# Side-chain replacements in an antibody Fv against a HAT dimerisation domain protein

The target was a HAT C-terminal dimerisation domain-containing protein from Omphalotaceae.

Target sequence (possibly a single domain): MIAEDVKKLYTKMKEKLAAELQAYKGELPIALDCWTSPNHHTFMSISVSWLHNNENGEQLMTMLLDFLELPRSHSTENMAQAAVQTLREYGIEKKVSALPVHTKFELTYLRLS

Starting Fv (heavy chain H: and light chain L:, each numbered sequentially): VH: QVQLQESGPGLVKPSETLSLTCTVSGFILDGYNFHWVRQAPGKGLEWLGVIDRDGKAHYNTPFTSRLTISVDTSKNQFSLKLSSVTAADTAVYYCARGSFWRLDHWGQGTLVTVSS VL: EIVLTQSPDFQSVTPKEKVTITCRASQSILIYLHWYQQKPDQSPKLLIKHAATLMSGIPSRFSGSGSGTDFTLTINSLEAEDAATYYCQQTRSSPVTFGQGTKLEIK

Predicted starting complex, target first:
Amino acid sequence: MIAEDVKKLYTKMKEKLAAELQAYKGELPIALDCWTSPNHHTFMSISVSWLHNNENGEQLMTMLLDFLELPRSHSTENMAQAAVQTLREYGIEKKVSALPVHTKFELTYLRLS
Amino acid sequence: QVQLQESGPGLVKPSETLSLTCTVSGFILDGYNFHWVRQAPGKGLEWLGVIDRDGKAHYNTPFTSRLTISVDTSKNQFSLKLSSVTAADTAVYYCARGSFWRLDHWGQGTLVTVSS
Amino acid sequence: EIVLTQSPDFQSVTPKEKVTITCRASQSILIYLHWYQQKPDQSPKLLIKHAATLMSGIPSRFSGSGSGTDFTLTINSLEAEDAATYYCQQTRSSPVTFGQGTKLEIK
Repeated sequence: MIAEDVKKLYTKMKEKLAAELQAYKGELPIALDCWTSPNHHTFMSISVSWLHNNENGEQLMTMLLDFLELPRSHSTENMAQAAVQTLREYGIEKKVSALPVHTKFELTYLRLS
Repeated sequence: QVQLQESGPGLVKPSETLSLTCTVSGFILDGYNFHWVRQAPGKGLEWLGVIDRDGKAHYNTPFTSRLTISVDTSKNQFSLKLSSVTAADTAVYYCARGSFWRLDHWGQGTLVTVSS
Repeated sequence: EIVLTQSPDFQSVTPKEKVTITCRASQSILIYLHWYQQKPDQSPKLLIKHAATLMSGIPSRFSGSGSGTDFTLTINSLEAEDAATYYCQQTRSSPVTFGQGTKLEIK
């Protein structure tokens, strides 16, 4: 009941964000961060940035898209797959081409492997 | 506590090979890569290269013929060898931990002087 | 290779003043610009990632802005311990490159 109302609100907010990101006419830079807890649980955050125009000019917006736990035996491929899956859920996979050092969205390029 | 520590000789003769070791501790190595950066006296930072725990290395273009970076995961050590050194290679050499190519932790640095 | 040009090279500043340092990239690097602080006789320290995100433990007087080719590091009320050389770094394309540095000294 209350839990279902929170889920409905979350889904609606996610759909609104996805529509805004899909309508944005530029590239969507992605920021990834990972850490491993002392208990060897690995977590990843996925954020997007874009320029939003308002009455005060352009403002750099940054939003968390997802926060998820990776498998204990995670790999560069698992990290890349998880990030791509999140982008697909937001309908923005084709708008992401800017990653460090290799200009493609690949976690292996971020790790130089 | 994340720690990186450079070690090696502080004086190297011209035409010889500069060898340094970086010992790392206090974190799980997965998801990180390890960089060497140098700084000539009074100058800026110059990126030399990077290696991951699997031994895959990449070098900055000017150094591809002289630089070798290697890893010994059993000792948590990353090593640098720079051959055929000249006075232009005199610098403070840093090792640093990379998270998505950002250098979030650095060693203290070690000065290497190339002199006759 | 992407060249980062900082401005100014050197600035003598008074405590409590607002300080602005710029970094210009030779081509768009989107948000993949990071700022480092190097105090005298110390190793560099990562201050800001992705143009504007402060690293944990960095004082809120530091801020970053910009995207594309023009980026700014701001210190809103300079403290004496902020006397250092500041470097920008891009991670958009290999090889990763640094700006030439901006040295801040206290008057």

All structures and outcomes below are a model's predictions, and none was verified by measurement.

## 1. L:Y32L

This replacement in CDR-L1 was predicted to be harmful. L:Tyr32 had hydrogen-bonded to the backbone of target Ile30 and rested against target Pro100. Leucine's side chain cannot make that bond, but the variant could not be placed reliably, so its contacts were unknown.

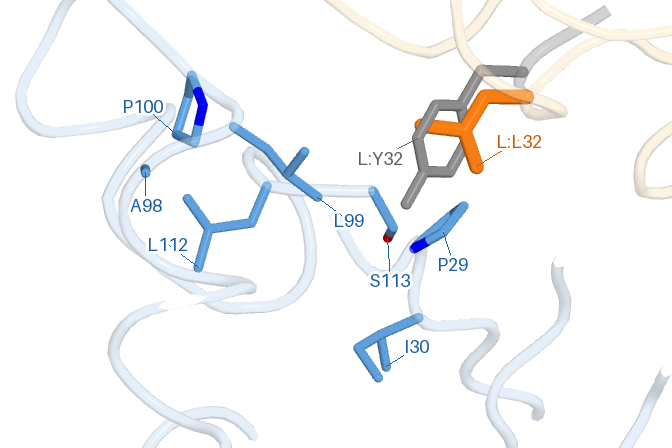
L:Y32L near target Pro29, Ile30 and Pro100, with the old side chain gray, the new one orange and target residues blue. These views use one predicted model apiece and draw its polar contacts as dashes; the text goes by what most predictions agree on, which may be fewer bonds.

## 2. H:R102K

With lysine at this CDR-H3 position, the Fv was predicted to bind more tightly. H:Lys102 kept arginine's salt bridge to target Asp33 and added a hydrogen bond to the backbone of target Leu32, perhaps because its compact charged tip fitted better. Elsewhere, H:Tyr32 bonded to target Thr36, H:Ser99 bonded to the backbone of target Cys34, and H:Phe100 reached target Met44. This became the best design so far.

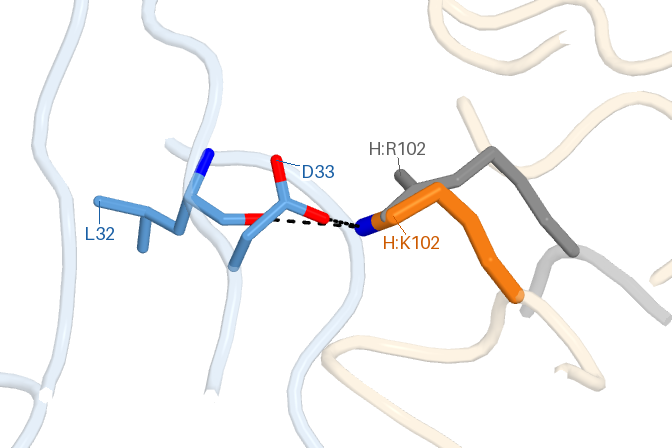
H:R102K beside target Leu32 and Asp33.

## 3. L:Y32S

Serine here made a far poorer predicted binder. The tyrosine had covered target Pro29, Ile30 and Pro100 while bonding to the Ile30 backbone. Serine was probably too short for either job, although no dependable binding geometry emerged.

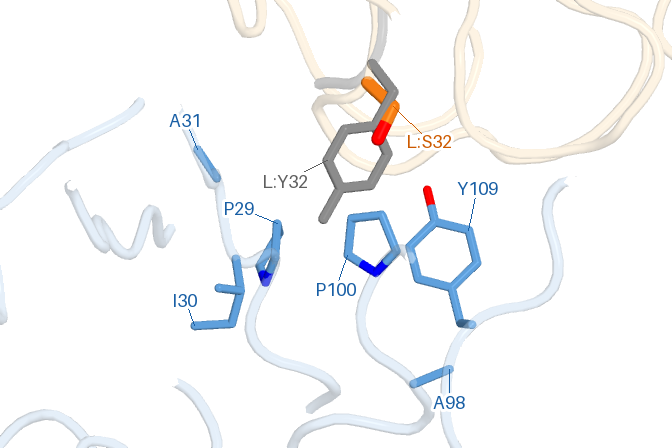
L:Y32S with target Pro29, Ile30, Ala31 and Pro100.

## 4. L:S94Y

This CDR-L3 replacement was predicted to be harmless, with no real gain, and was not kept. Serine had only grazed target Val101, whereas tyrosine lay against it. L:Tyr32 also gained contact with target Leu99, but H:Phe100 lost target His102, so the changes may have cancelled out.

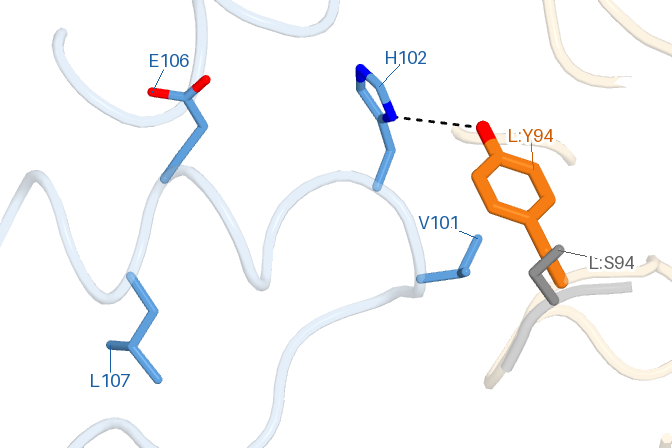
L:S94Y near target Val101 and His102.

## 5. H:D52T

Predicted binding hardly changed with threonine at this CDR-H2 position, so aspartate stayed. A glancing contact with target Thr76 and Thr103 gave way to an equally faint one with target His102. H:Asp30 and H:Arg53 both picked up target His74, without evident benefit.

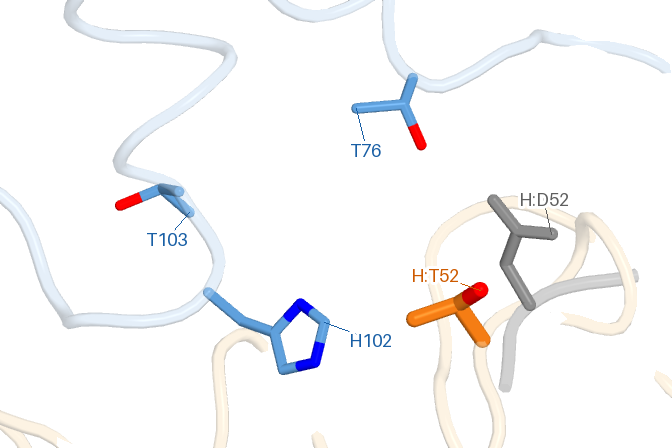
H:D52T with target Thr76, His102 and Thr103.

## 6. L:Y32Q

The glutamine variant was predicted to bind more weakly. It preserved the hydrogen bond to the target Ile30 backbone and the contact with Pro100, but gave up the packing against target Pro29 and Ile30. This suggested that the ring's broad surface mattered alongside the hydrogen bond.

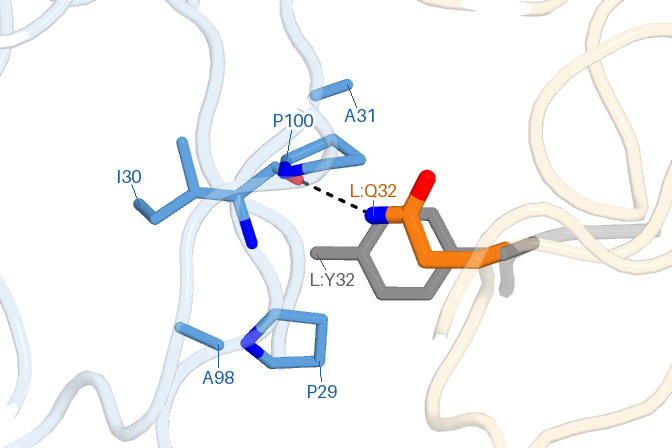
L:Y32Q beside target Pro29, Ile30 and Pro100.

## 7. H:K56D

Reversing this CDR-H2 charge was predicted to be helpful. H:Lys56 had made no lasting contact, while aspartate settled against target Lys104 in a salt bridge. A possible repulsion between lysines had thus become an attraction, which likely explained the gain. H:Asn33 also acquired a hydrogen bond to target His102. The replacement was carried forward with H:R102K.

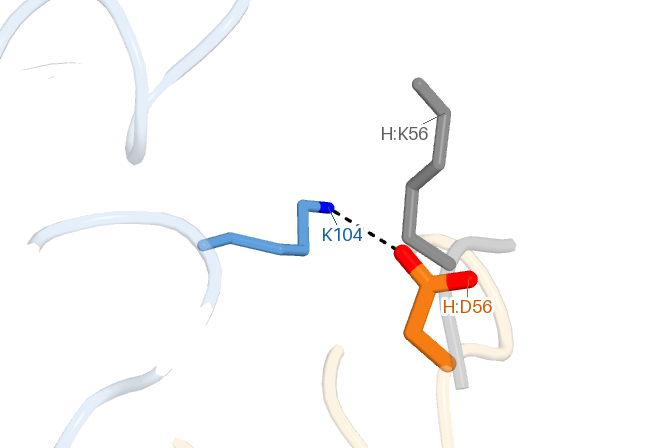
H:K56D and target Lys104.

## 8. H:F100Y and L:S94Y

Together, these CDR-H3 and CDR-L3 replacements were predicted to be very harmful. H:Phe100 had nestled among target Leu32, Asp33, Cys34, Met44, Met79, His102 and Phe105, and tyrosine retained only Leu32 through Cys34. L:Tyr94 again met target Val101, while H:Asn33 lost target His102 and H:His58 lost target Thr103.

Since L:S94Y alone had been harmless in an earlier background, H:F100Y was the likelier cause. Its hydroxyl may have been hard to accommodate in this largely hydrophobic pocket.

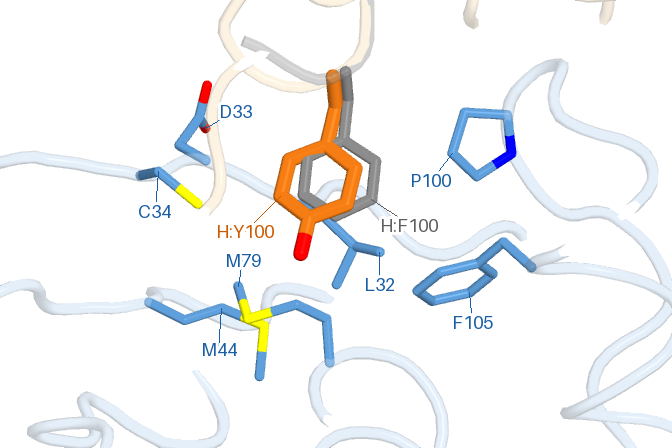
H:F100Y among target Leu32, Cys34, Met44, Met79 and Phe105.

## 9. H:F100L

With leucine, the Fv was predicted to bind much more weakly. Of the pocket residues, only target Leu32 and His102 stayed in contact, and new packing by L:Leu30 and L:Tyr32 against target Ala98 did not compensate. Hydrophobicity apparently was not enough without the phenyl ring's reach and flat shape.

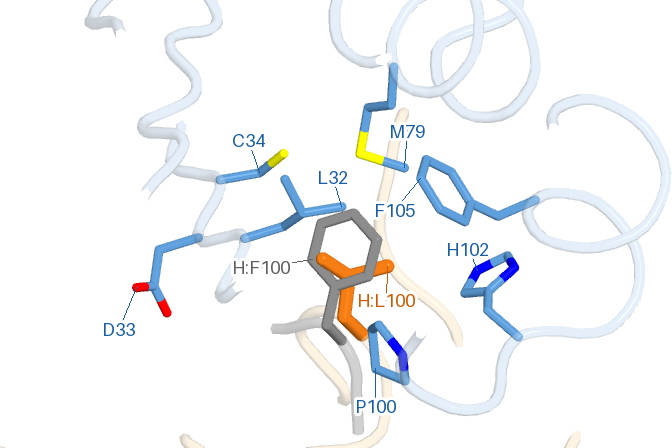
H:F100L with target Leu32, Met79, His102 and Phe105.

## 10. L:Y32H

Histidine gave a poorer predicted binder. In the best design so far, L:Tyr32 had spanned target Pro29, Ile30, Leu99 and Pro100 and bonded to the backbones of Ile30 and Ala98. Histidine merely brushed those last two, and H:Asn33 lost its bond to target His102. The smaller, more polar ring seemed unable to bridge this patch.

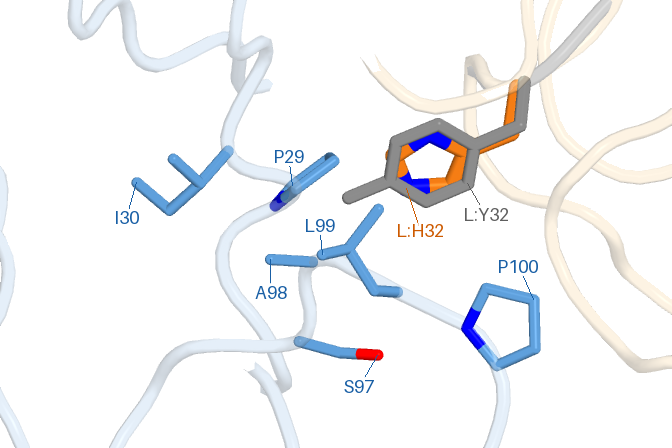
L:Y32H near target Ile30, Ala98, Leu99 and Pro100.

## 11. H:F100D and L:R92K

This pair was predicted to be harmful. H:Asp100 touched target Leu32 and Pro100 and, like H:Trp101, hydrogen-bonded to target His102, but it no longer reached the pocket's methionines or Phe105. In CDR-L3, lysine traded arginine's bond to the target Leu99 backbone for contact with Ala98. A charge is usually costly in a greasy pocket, though neither replacement was tested alone.

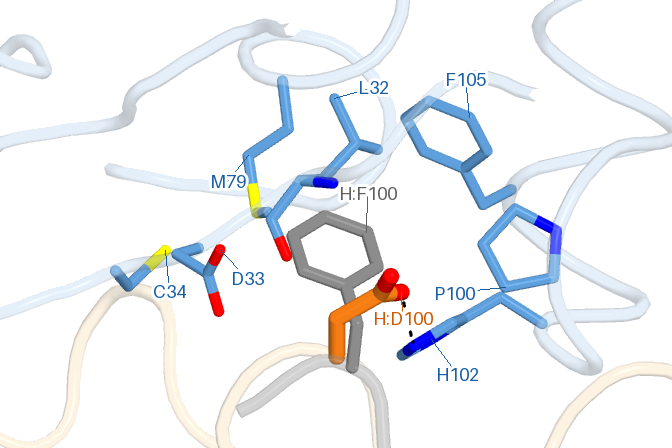
H:F100D with target Leu32, Met79, Pro100 and His102.

## 12. H:N33D and H:S99N

Changing CDR-H1 and CDR-H3 in this way produced a better predicted binder, and both replacements were kept. H:Asn99 preserved serine's bond to the target Cys34 backbone, and its larger side chain also pressed against target Asp33 and Cys34. H:Asp33 only skimmed target His102, losing asparagine's hydrogen bond.

In CDR-H2, H:Arg53 gained target Met79 and H:Asp54 bonded to the side chain and backbone of target Thr76, while H:His58 left target Thr103. The benefit may have been partly indirect and could not be assigned to either replacement.

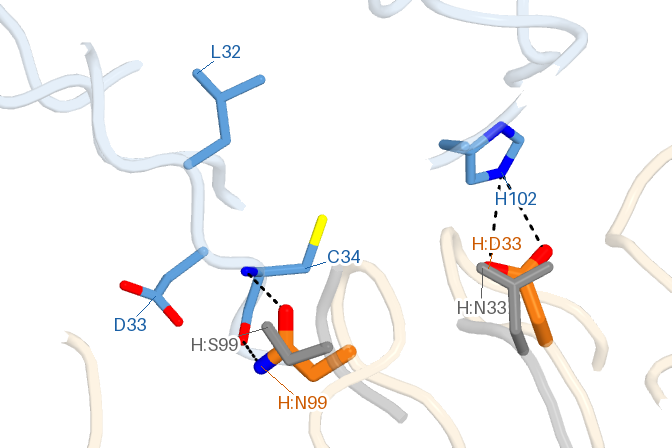
H:S99N and H:N33D with target Leu32, Asp33, Cys34 and His102.

## 13. H:D52N and L:Y32S

This combination was predicted to bind more weakly. The Fv shifted, with L:Ser32 holding no stable contact and H:Asn52 leaning on target Thr76. Contacts gained with target Pro100, Val101 and Lys104 came with losses at Met79, Thr76 and Ser49. Removing the tyrosine probably contributed, as in variant 3, but the role of H:D52N remained unclear.

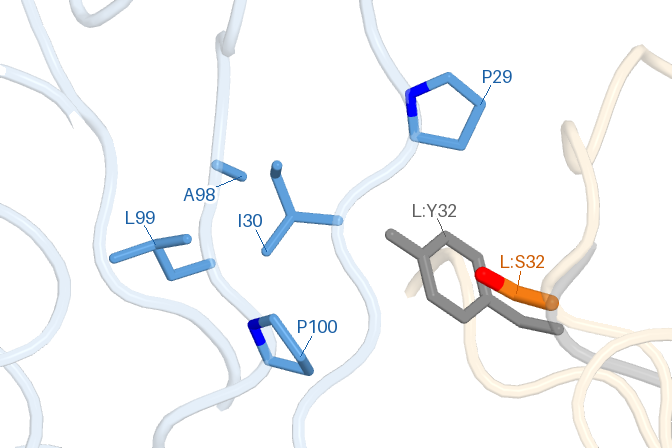
L:Y32S near target Pro29, Ile30, Ala98 and Pro100.

## 14. H:G26R and H:G31R

Placing these arginines in CDR-H1 made a far poorer predicted binder. H:Gly26 had had no persistent partner, whereas the backbone of H:Gly31 had hydrogen-bonded to target His74. The variant found no trustworthy placement. Crowding or a changed loop shape was plausible, since glycine fits spaces and backbone angles that other residues cannot.

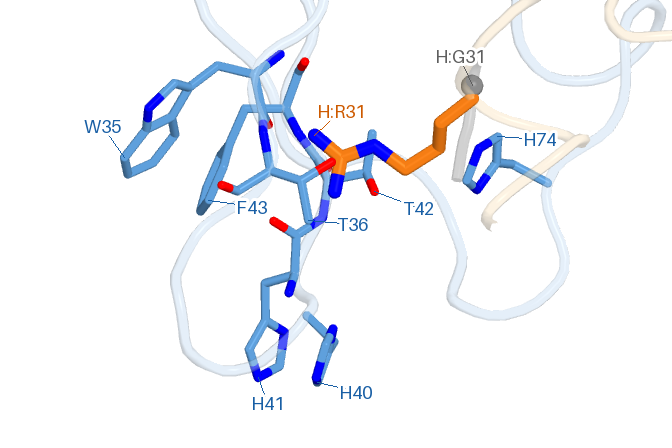
H:G31R, laid onto the earlier design's pose, near target Trp35, Thr36, Thr42 and His74.

## 15. H:D54L and H:F100P

These replacements were predicted to be severely harmful. H:Leu54 touched target Ser75 but could not reproduce aspartate's hydrogen bonds to Thr76 or its salt bridge to Lys104. H:Pro100 kept only target Leu32. The Fv moved, and H:Arg53, H:Asp56 and H:Asn99 lost contacts too. With the polar network and the hydrophobic anchor disrupted together, their effects could not be separated.

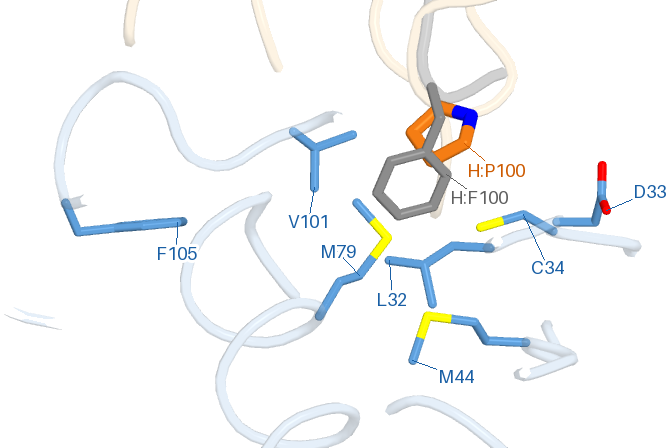
H:F100P among target Leu32, Met44, Met79 and Phe105.

## 16. H:G31W

The tryptophan variant was predicted to bind far more weakly. As in variant 14, no reliable complex emerged. This time H:Gly31 alone had changed, suggesting that its close backbone approach to target His74 left little room for a bulky side chain.

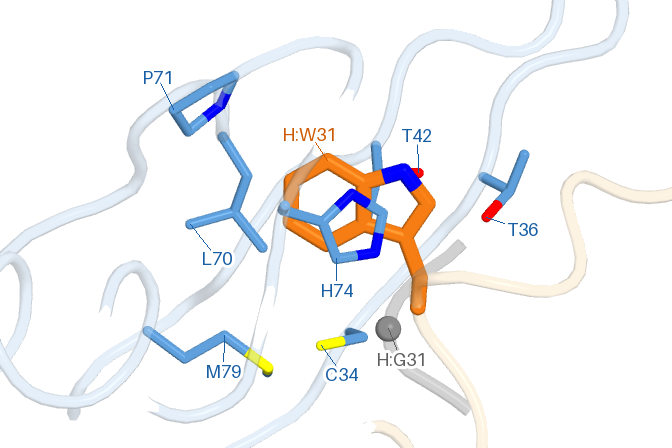
H:G31W, laid onto the earlier design's pose, near target Cys34, Thr36 and His74.

## 17. L:I31V

Trimming this CDR-L1 side chain was predicted to be harmless but no better, and isoleucine stayed. Valine, also branched and hydrophobic, maintained the contacts with target Pro29 and Ser49 and added Leu60, while H:Asp56 gained packing against target Lys104. The extra carbon appeared dispensable.

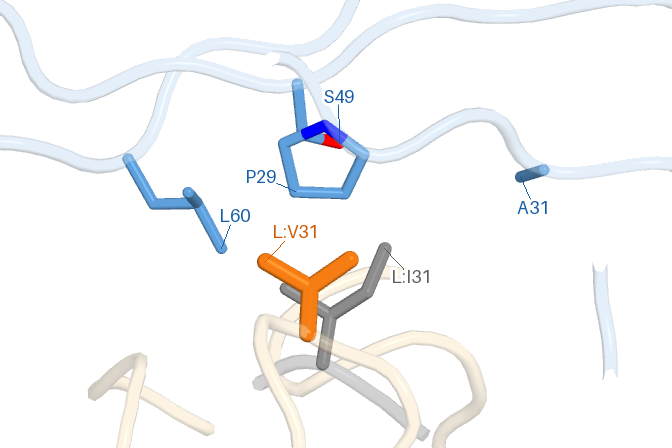
L:I31V with target Pro29, Ser49 and Leu60.

## What the target wants from a binder

The best design overall was variant 12, carrying H:N33D, H:K56D, H:S99N and H:R102K. It was a far better predicted binder than the start, with an interface modelled at moderate confidence.

Final sequence: VH: QVQLQESGPGLVKPSETLSLTCTVSGFILDGYDFHWVRQAPGKGLEWLGVIDRDGDAHYNTPFTSRLTISVDTSKNQFSLKLSSVTAADTAVYYCARGNFWKLDHWGQGTLVTVSS VL: EIVLTQSPDFQSVTPKEKVTITCRASQSILIYLHWYQQKPDQSPKLLIKHAATLMSGIPSRFSGSGSGTDFTLTINSLEAEDAATYYCQQTRSSPVTFGQGTKLEIK

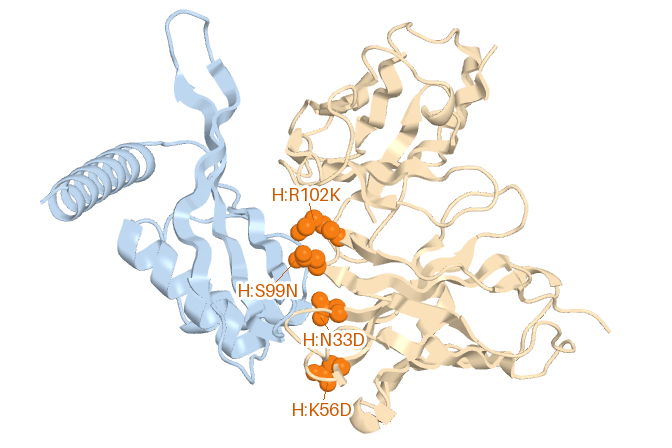
The whole final complex, with the target pale blue, the binder pale orange and side chains that differ from the start as orange spheres.

The predictions favored two aromatic anchors: H:Phe100 in the pocket lined by target Leu32, Met44, Met79 and Phe105, and L:Tyr32 across target Pro29 and Pro100, bonded to the Ile30 backbone.

Around them, they favored complementary charges, with H:Lys102 and framework L:Lys49 facing target Asp33, and H:Asp54 and H:Asp56 facing target Lys104. H:Asn99, against target Cys34, was favored as a pair with H:Asp33. The lone replacements tried at H:Asp52, L:Ile31 and L:Ser94 made little difference.

The predictions argued against smaller or more polar side chains at either anchor, even as close a relative as tyrosine for H:Phe100, and against bulk in place of H:Gly31.